A leucine sits in a loop of the target, next to a glutamate and near a helix bearing valine, lysine and arginine. The target is the mesencephalic astrocyte-derived neurotrophic factor homolog of Drosophila sechellia, and the binder is a helical miniprotein of 92 residues. Every structure here, and every gain, loss or tie, is computed rather than measured.

Target sequence: LKEEDCEVCVKTVRRFADSLDDSTKKDYKQIETVFKKFCKTQKNKEHRFCYYLGGLEESATGILNELSKPLSWSMPAEKICEKLKKKDAQICDLRYEKQIDLNSVDLKKLKVRDLKKILNDWDESCDGCLEKGDFIKRIEELKPKYSRSEL

Starting binder: MSKIDREVEEVFSEFKNALFWLIDMAGDDKDAQKKIKELAKLARKVMKSKDNEEKLKLMLKMAKVFYQINDPYYRMEAKKLKKKAKKVLKKL

Predicted starting complex, target first:
């Protein structure tokens, strides 16, 4: 399974695995405890990934040992996510947004998460933004500042 | 800005993030669009308010609207947002 086929799972599992102490890696129950703690700080796609795995208190699904046991065996993230996909296809349906080409894009067709990414890439904020139109207006106000840059 | 002011704003930021996610997931669903408009109205009232208690009570109303969304993930988020808002409200 390629990373691009299950990108949220692979990147999240790899990042989590890299954060584990050697002592924690030896005990899958300790891995599960640490994963639940890890999930409390996750946002957006990673938070939903946590929900699907059973890493959140409110999760309906309990396949957490399908992550923790393979991690205790040092299985690579790609292989773990391949096995998880077989258990719950929704796991690999989680995808990150693609890069946005401002020169060709219709801002009205973008999602709020994409509009926020544009602002974030510019290191800009929109404290008063509550609806899509607010984000679009802010981006259009800022375009002259950033549109002179070469691509 | 006081410590309690920061805590109120942090909770509100989480409510706004949930609203943004709903906007992106709703598509053409008429019921979800109606709830988005209601949530945006409540959120604007939070931003206009200068009273932390009023802000938190408005946020509790937002949590109720989120809970009415027919999506188990959003119902989970609504419960968490309600709990966080109540926790800060008790400090007032």
């Amino acid at each position: 399974l390629k990373e691009e086929d299950c990108e949220v799972c692979v990147k999240t599992v790899r990042r989590f695995a890299d954060s584990l102490d050697d002592s924690t890696k030896k005990d899958y129950k300790q891995i599960e405890t640490v994963f639940k703690k890890f999930c409390k700080t996750q946002k957006n796609k990673e938070h939903r990934f946590c929900y699907y795995l059973g890493g959140l208190e409110e999760s309906a699904t309990g396949i957490l040992n399908e992550l923790s046991k393979p991690l205790s065996w040092s299985m690579p993230a790609e292989k773990i996510c391949e096995k998880l996909k077989k258990k719950d296809a929704q796991i690999c349906d989680l995808r990150y947004e693609k890069q946005i080409d401002l020169n060709s894009v219709d801002l009205k067709k973008l999602k709020v998460r994409d509009l926020k990414k544009i602002l974030n890439d510019w290191d800009e904020s929109c404290d008063g933004c509550l609806e899509k139109g607010d984000f679009i207006k802010r981006i259009e106000e800022l375009k002259p500042k950033y549109s002179r840059s070469e691509l | 800005m006081s410590k309690i002011d920061r805590e109120v704003e942090e909770v509100f930021s989480e409510f706004k993030n949930a609203l943004f996610w709903l906007i992106d997931m709703a598509g053409d669903d008429k019921d979800a669009q109606k709830k988005i408009k209601e949530l945006a109205k409540l959120a604007r009232k939070v931003m206009k308010s200068k009273d932390n208690e009023e802000k938190l009570k408005l946020m509790l109303k937002m949590a109720k609207v989120f809970y009415q969304i027919n999506d188990p993930y959003y119902r989970m988020e609504a419960k968490k947002l309600k709990k966080k808002a109540k926790k800060v409200l008790k400090k007032l």

Initially, binder helices 1 and 2 meet that leucine, target Leu130, and its surroundings, while helix 4 reaches a second patch around target His47 and Tyr51. Each variant is built from and compared with the reference, the best design so far.

The binder is altered in helix 1 by asparagine 17 to glutamate and methionine 25 to glutamate. Its predicted grip tightens slightly. Position 17 trades a hydrogen bond with target Lys116 for a salt bridge, and position 25, which only grazed target Arg48, pairs with target Lys111 and Arg113. Charge complementarity plausibly helps, though neither substitution is isolated. Both are kept.

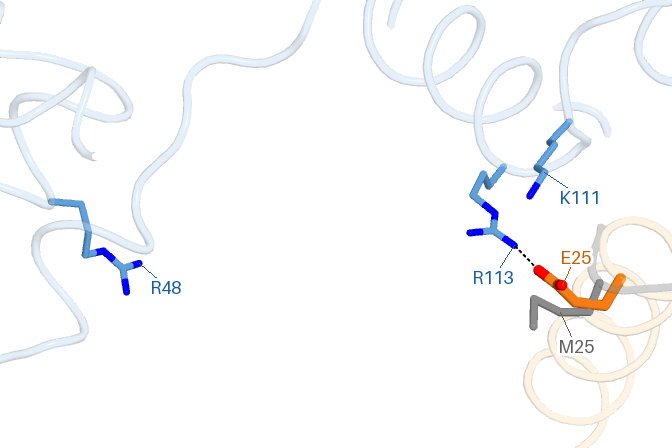
Methionine 25 to glutamate, with the old side chain gray, the new one orange, and target Arg48, Lys111 and Arg113 blue. The close-ups each come from a single predicted structure, whose polar contacts are dashed; the description keeps to bonds found in a majority of the models.

Here is the call for isoleucine 23 to glutamine, in helix 1: predicted binding is up. Isoleucine touches only target Val112. Glutamine preserves that contact, adds target Glu131, and hydrogen-bonds to the backbone of target Leu130 and Lys132. Its amide appears well suited to the exposed backbone. This becomes the reference.

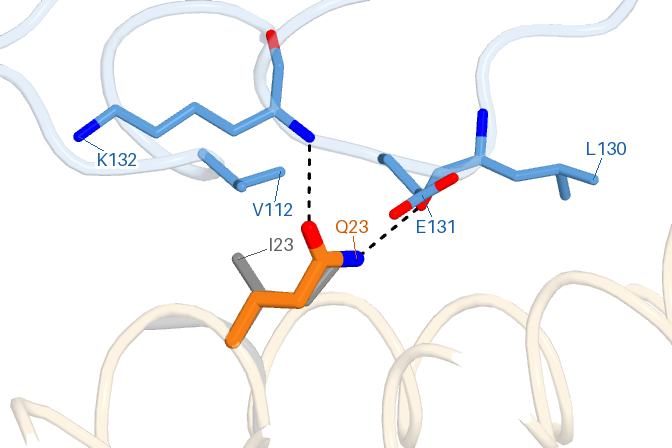
Isoleucine 23 to glutamine near target Val112, Leu130, Glu131 and Lys132, with the old binder overlaid on the new pose.

The variant with tryptophan 21 to methionine and methionine 47 to leucine is predicted to engage the target slightly more strongly than the reference. In helix 1, Met21 rests against target Asn44, whereas tryptophan made only glancing contacts. In helix 2, Leu47 meets target Gly128 and Leu130 just as methionine did. The credit cannot be divided, and both carry forward.

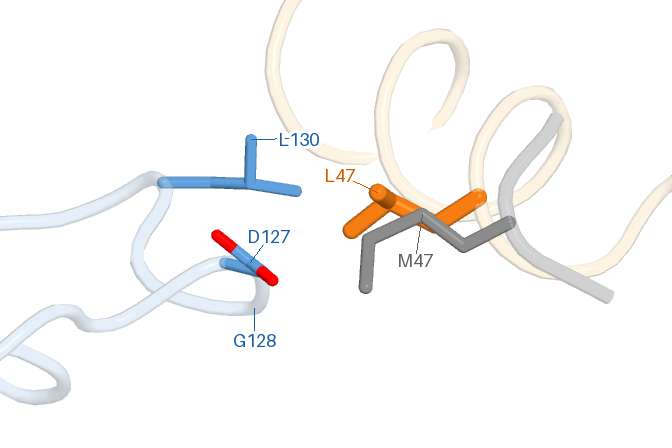
Methionine 47 to leucine beside target Asp127, Gly128 and Leu130.

Here leucine 47 to glutamate is examined. Modelled binding is diminished. Glutamate holds target Leu130 but loses Gly128, and new hydrogen bonds elsewhere do not compensate. A charge probably sits poorly against this nonpolar stretch of loop, so leucine stays.

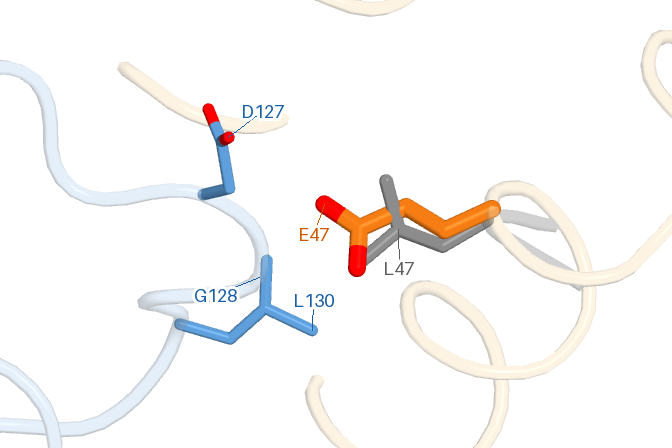
Leucine 47 to glutamate beside target Asp127, Gly128 and Leu130.

The binder is altered by phenylalanine 20 to asparagine in helix 1 and tyrosine 73 to aspartate in helix 4. Its computed grip tightens slightly. Phenylalanine lay against target Val112, Lys116, Leu130 and Phe135, of which asparagine retains only Val112. Asp73 gives up tyrosine's hold on target His47, Arg48 and Tyr51. These losses do not explain the gain, but both substitutions enter the reference.

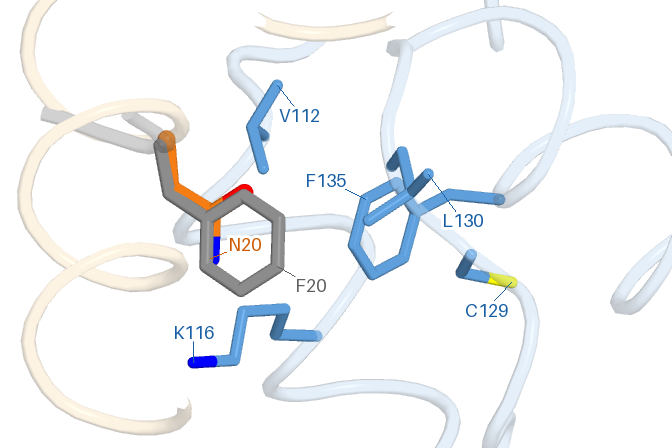
Phenylalanine 20 to asparagine among target Val112, Lys116, Cys129, Leu130 and Phe135.

The call for glutamine 23 to isoleucine is that predicted binding is about flat. Isoleucine touches target Val112 and Glu131 but forfeits the backbone hydrogen bonds. Meanwhile binder Asn20 gains its own bond to the backbone of target Leu130, which may offset the loss. Glutamine remains.

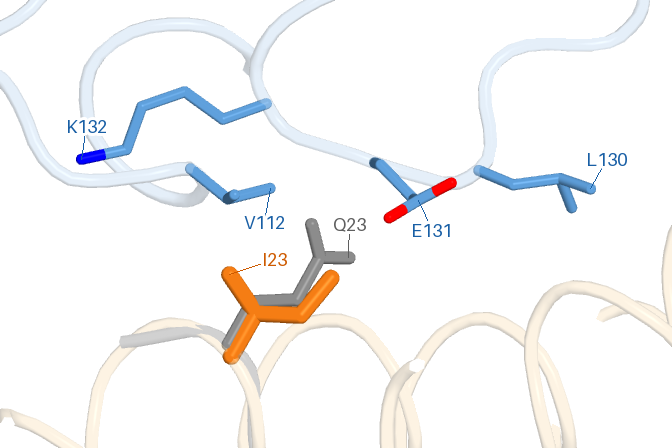
Glutamine 23 to isoleucine near target Val112, Leu130, Glu131 and Lys132.

The aspartate 24 to tryptophan variant is expected to engage the target far less strongly than the reference. From helix 1, Asp24 nestles against target Lys111 and Val112 and hydrogen-bonds to the backbone of Val112 and Arg113. A bulky ring presumably cannot replace that small hydrogen-bond acceptor, although the variant cannot be placed reliably enough to read its contacts. Aspartate stays.

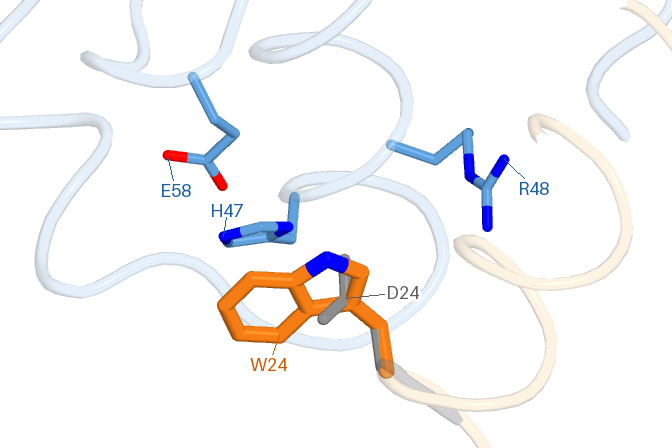
Aspartate 24 to tryptophan with target His47, Arg48 and Glu58, the old binder overlaid on the new pose.

Here asparagine 20 to tyrosine is examined. Predicted binding is enhanced. Asparagine reaches only target Val112, while tyrosine also spans target Lys116, Leu130 and Phe135 and hydrogen-bonds to the backbone of Cys129. The ring seems to fill the space between helix and loop while offering a polar tip. Tyrosine joins the reference.

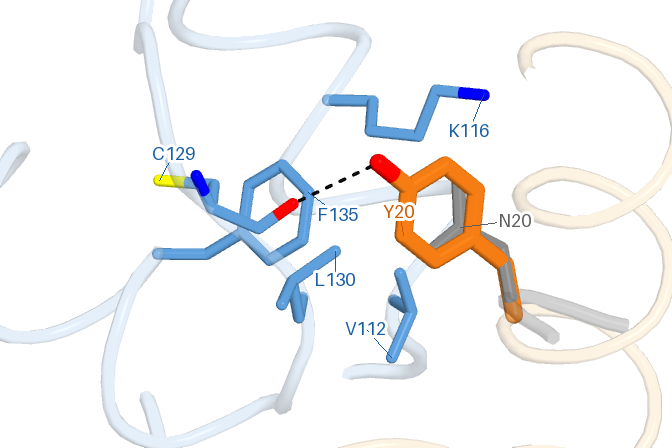
Asparagine 20 to tyrosine among target Val112, Lys116, Cys129, Leu130 and Phe135.

The binder is altered by arginine 6 to lysine, early in helix 1. Its modelled grip stays much as it was. Neither side chain makes lasting contact with the target, and the charge is conserved. Arginine is retained.

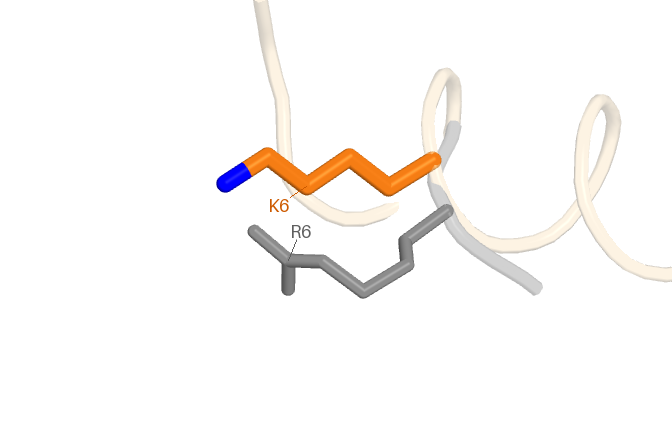
Arginine 6 to lysine, with no target residue near enough to draw.

For tyrosine 20 to methionine, the call is that computed binding is down. Methionine still meets target Val112, Lys116 and Phe135, but loses Leu130 and the bond to Cys129. The weaker connection to the loop is a likely cause, and tyrosine stays.

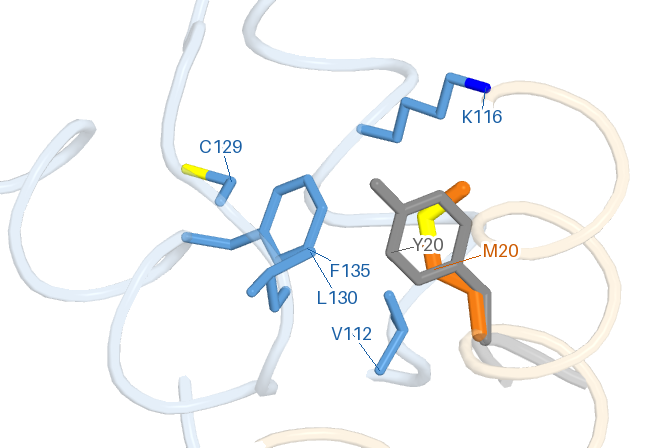
Tyrosine 20 to methionine among target Val112, Lys116, Cys129, Leu130 and Phe135.

The variant combining glutamate 17 to tyrosine with alanine 43 to arginine is predicted to engage the target far less strongly. In the reference, Glu17 pairs with target Lys116, and Ala43 in helix 2 lies against target Leu130. The variant has no trustworthy bound arrangement, so a lost salt bridge and a long charged chain crowding the leucine are only possible causes. Neither substitution is kept.

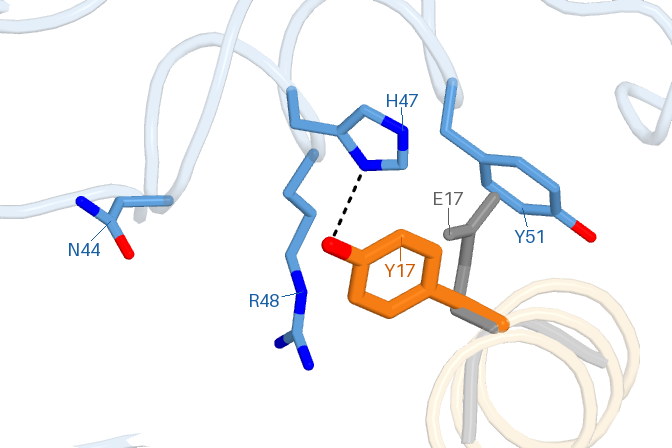
Glutamate 17 to tyrosine with target Asn44, His47, Arg48 and Tyr51, the old binder overlaid on the new pose.

Here tyrosine 20 to tryptophan is examined. Predicted binding is essentially unaffected. Tryptophan retains target Val112, Lys116, Phe135 and the Cys129 bond, and exchanges packing against Leu130 for a hydrogen bond to its backbone. Another aromatic hydrogen-bond donor apparently serves equally well. The reference keeps tyrosine.

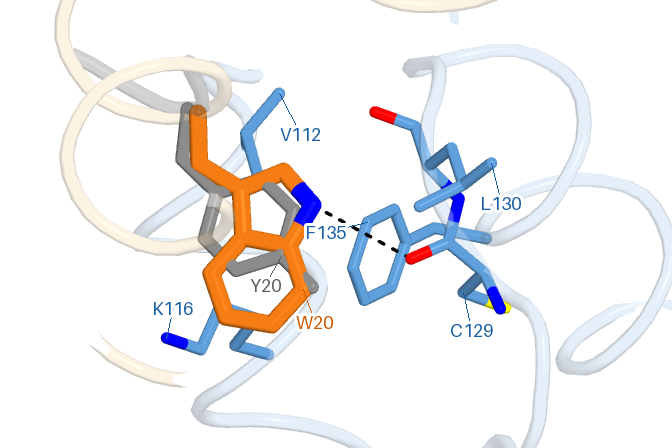
Tyrosine 20 to tryptophan among target Val112, Lys116, Cys129, Leu130 and Phe135.

The binder is altered by glutamate 17 to asparagine and alanine 43 to methionine. Its expected grip is about the same. The salt bridge to target Lys116 disappears, while Met43 takes over alanine's contact with target Leu130, joined by binder Leu19. Position 43 can evidently accommodate a longer nonpolar chain, though opposing effects may cancel. Neither substitution carries forward.

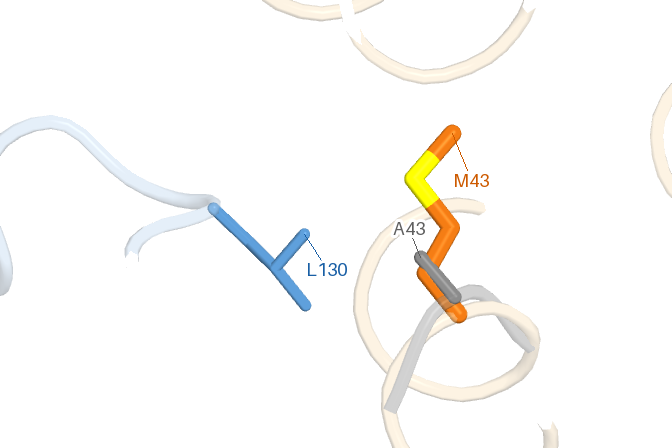
Alanine 43 to methionine beside target Leu130.

Here is the call for glutamine 23 to asparagine: predicted binding is down. Asparagine touches target Val112 but loses Glu131 and the backbone bonds to Leu130 and Lys132. One methylene shorter, it probably cannot deliver its amide far enough. Glutamine stays.

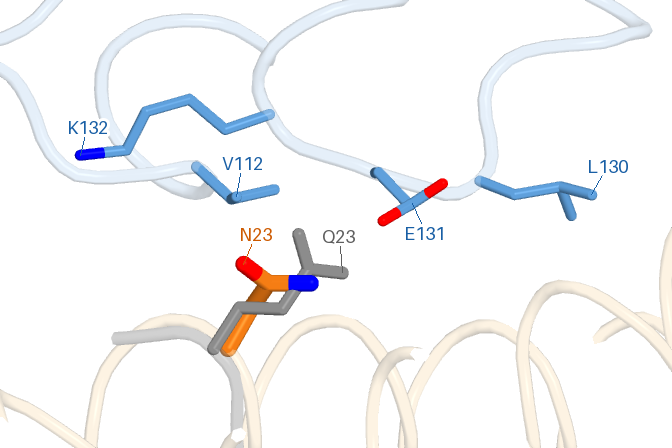
Glutamine 23 to asparagine near target Val112, Leu130, Glu131 and Lys132.

The glutamine 23 to glycine variant is modelled as engaging the target far less strongly, and is set aside. Without a side chain, the position loses both packing and hydrogen bonds. Glycine may also destabilize helix 1.

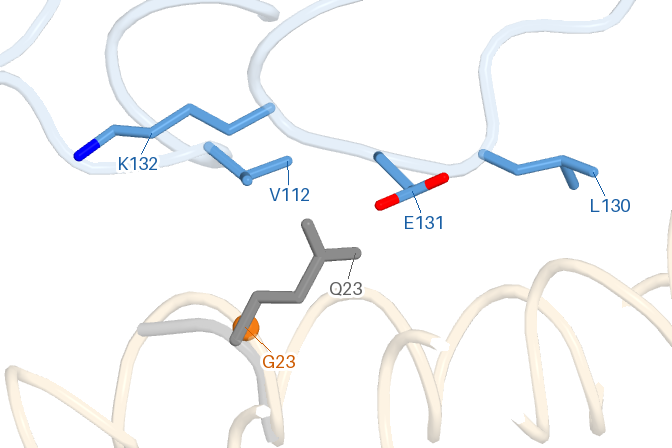
Glutamine 23 to glycine near target Val112, Leu130, Glu131 and Lys132.

Here glutamine 23 to leucine is examined. Computed binding is diminished. Leucine preserves contact with target Val112 and Glu131, but its side chain cannot hydrogen-bond, suggesting that bulk supplies only part of glutamine's contribution. The reference stands.

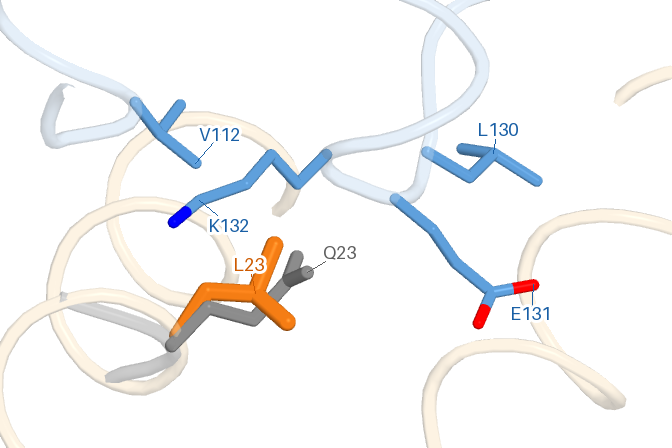
Glutamine 23 to leucine near target Val112, Leu130, Glu131 and Lys132, with the old binder overlaid on the new pose.

The binder is altered by serine 13 to glutamate in helix 1 and arginine 44 to lysine in helix 2. Its predicted grip is largely unchanged. Position 13 has no persistent partner either way, and lysine reproduces arginine's contact with target Leu130 and salt bridge to Glu131. Either positive side chain seems adequate. Neither substitution is adopted.

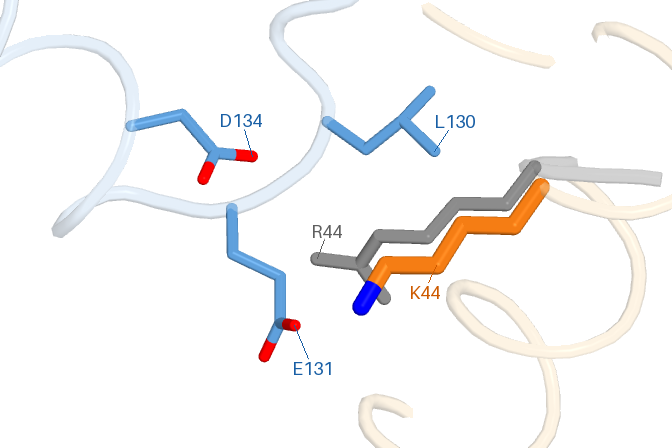
Arginine 44 to lysine beside target Leu130, Glu131 and Asp134.

For glutamine 23 to isoleucine with leucine 47 to glutamate, the call is that modelled binding is sharply down. Ile23 touches target Val112 and Lys132 without the backbone bonds, and Glu47 again loses target Gly128. Two weakened holds on the same loop may compound each other. Both are discarded.

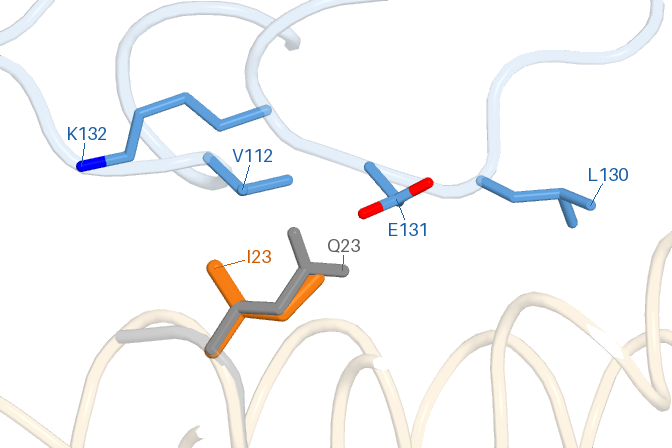
Glutamine 23 to isoleucine near target Val112, Leu130, Glu131 and Lys132.

The variant with glutamine 23 to isoleucine and arginine 44 to lysine is predicted to engage the target less strongly. Ile23 retains only target Val112, and Lys44 touches target Leu130 without bridging to Glu131. Each substitution appeared earlier in a neutral variant, but binder Asn20 is no longer present to offer its backbone bond, so context may explain the difference. The reference is unchanged.

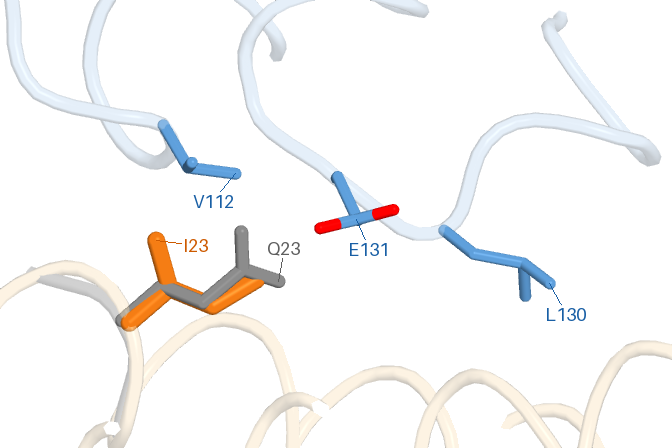
Glutamine 23 to isoleucine near target Val112, Leu130 and Glu131, with the old binder overlaid on the new pose.

The best design overall is the variant that introduces Tyr20, which also carries Glu17, Met21, Gln23, Glu25, Leu47 and Asp73. Its predicted binding is far better than the starting binder's, with moderate confidence in the modelled interface.

Final binder: MSKIDREVEEVFSEFKEALYMLQDEAGDDKDAQKKIKELAKLARKVLKSKDNEEKLKLMLKMAKVFYQINDPDYRMEAKKLKKKAKKVLKKL

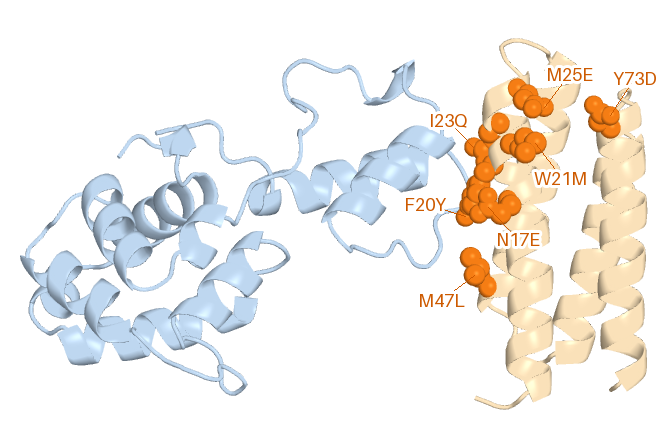
The final complex, with the target pale blue, the binder pale orange, and side chains that differ from the start as orange spheres.

The predictions favor a binder that surrounds target Leu130 and hydrogen-bonds to the nearby backbone. On binder helix 1, that means an aromatic donor such as tyrosine or tryptophan at 20, glutamine's long amide at 23, and aspartate at 24, although only one alternative is tested there. Glu17 complements target Lys116 but appears dispensable. On helix 2, the predictions favor nonpolar side chains at 43 and 47 and a positive one at 44, facing target Glu131. Binder positions 21, 25 and 73 are not among the final contacts. The choices to avoid are methionine in place of the ring at 20, shorter or purely nonpolar residues at 23 alongside Tyr20, tryptophan at 24, glutamate at 47, and the pairing of tyrosine at 17 with arginine at 43.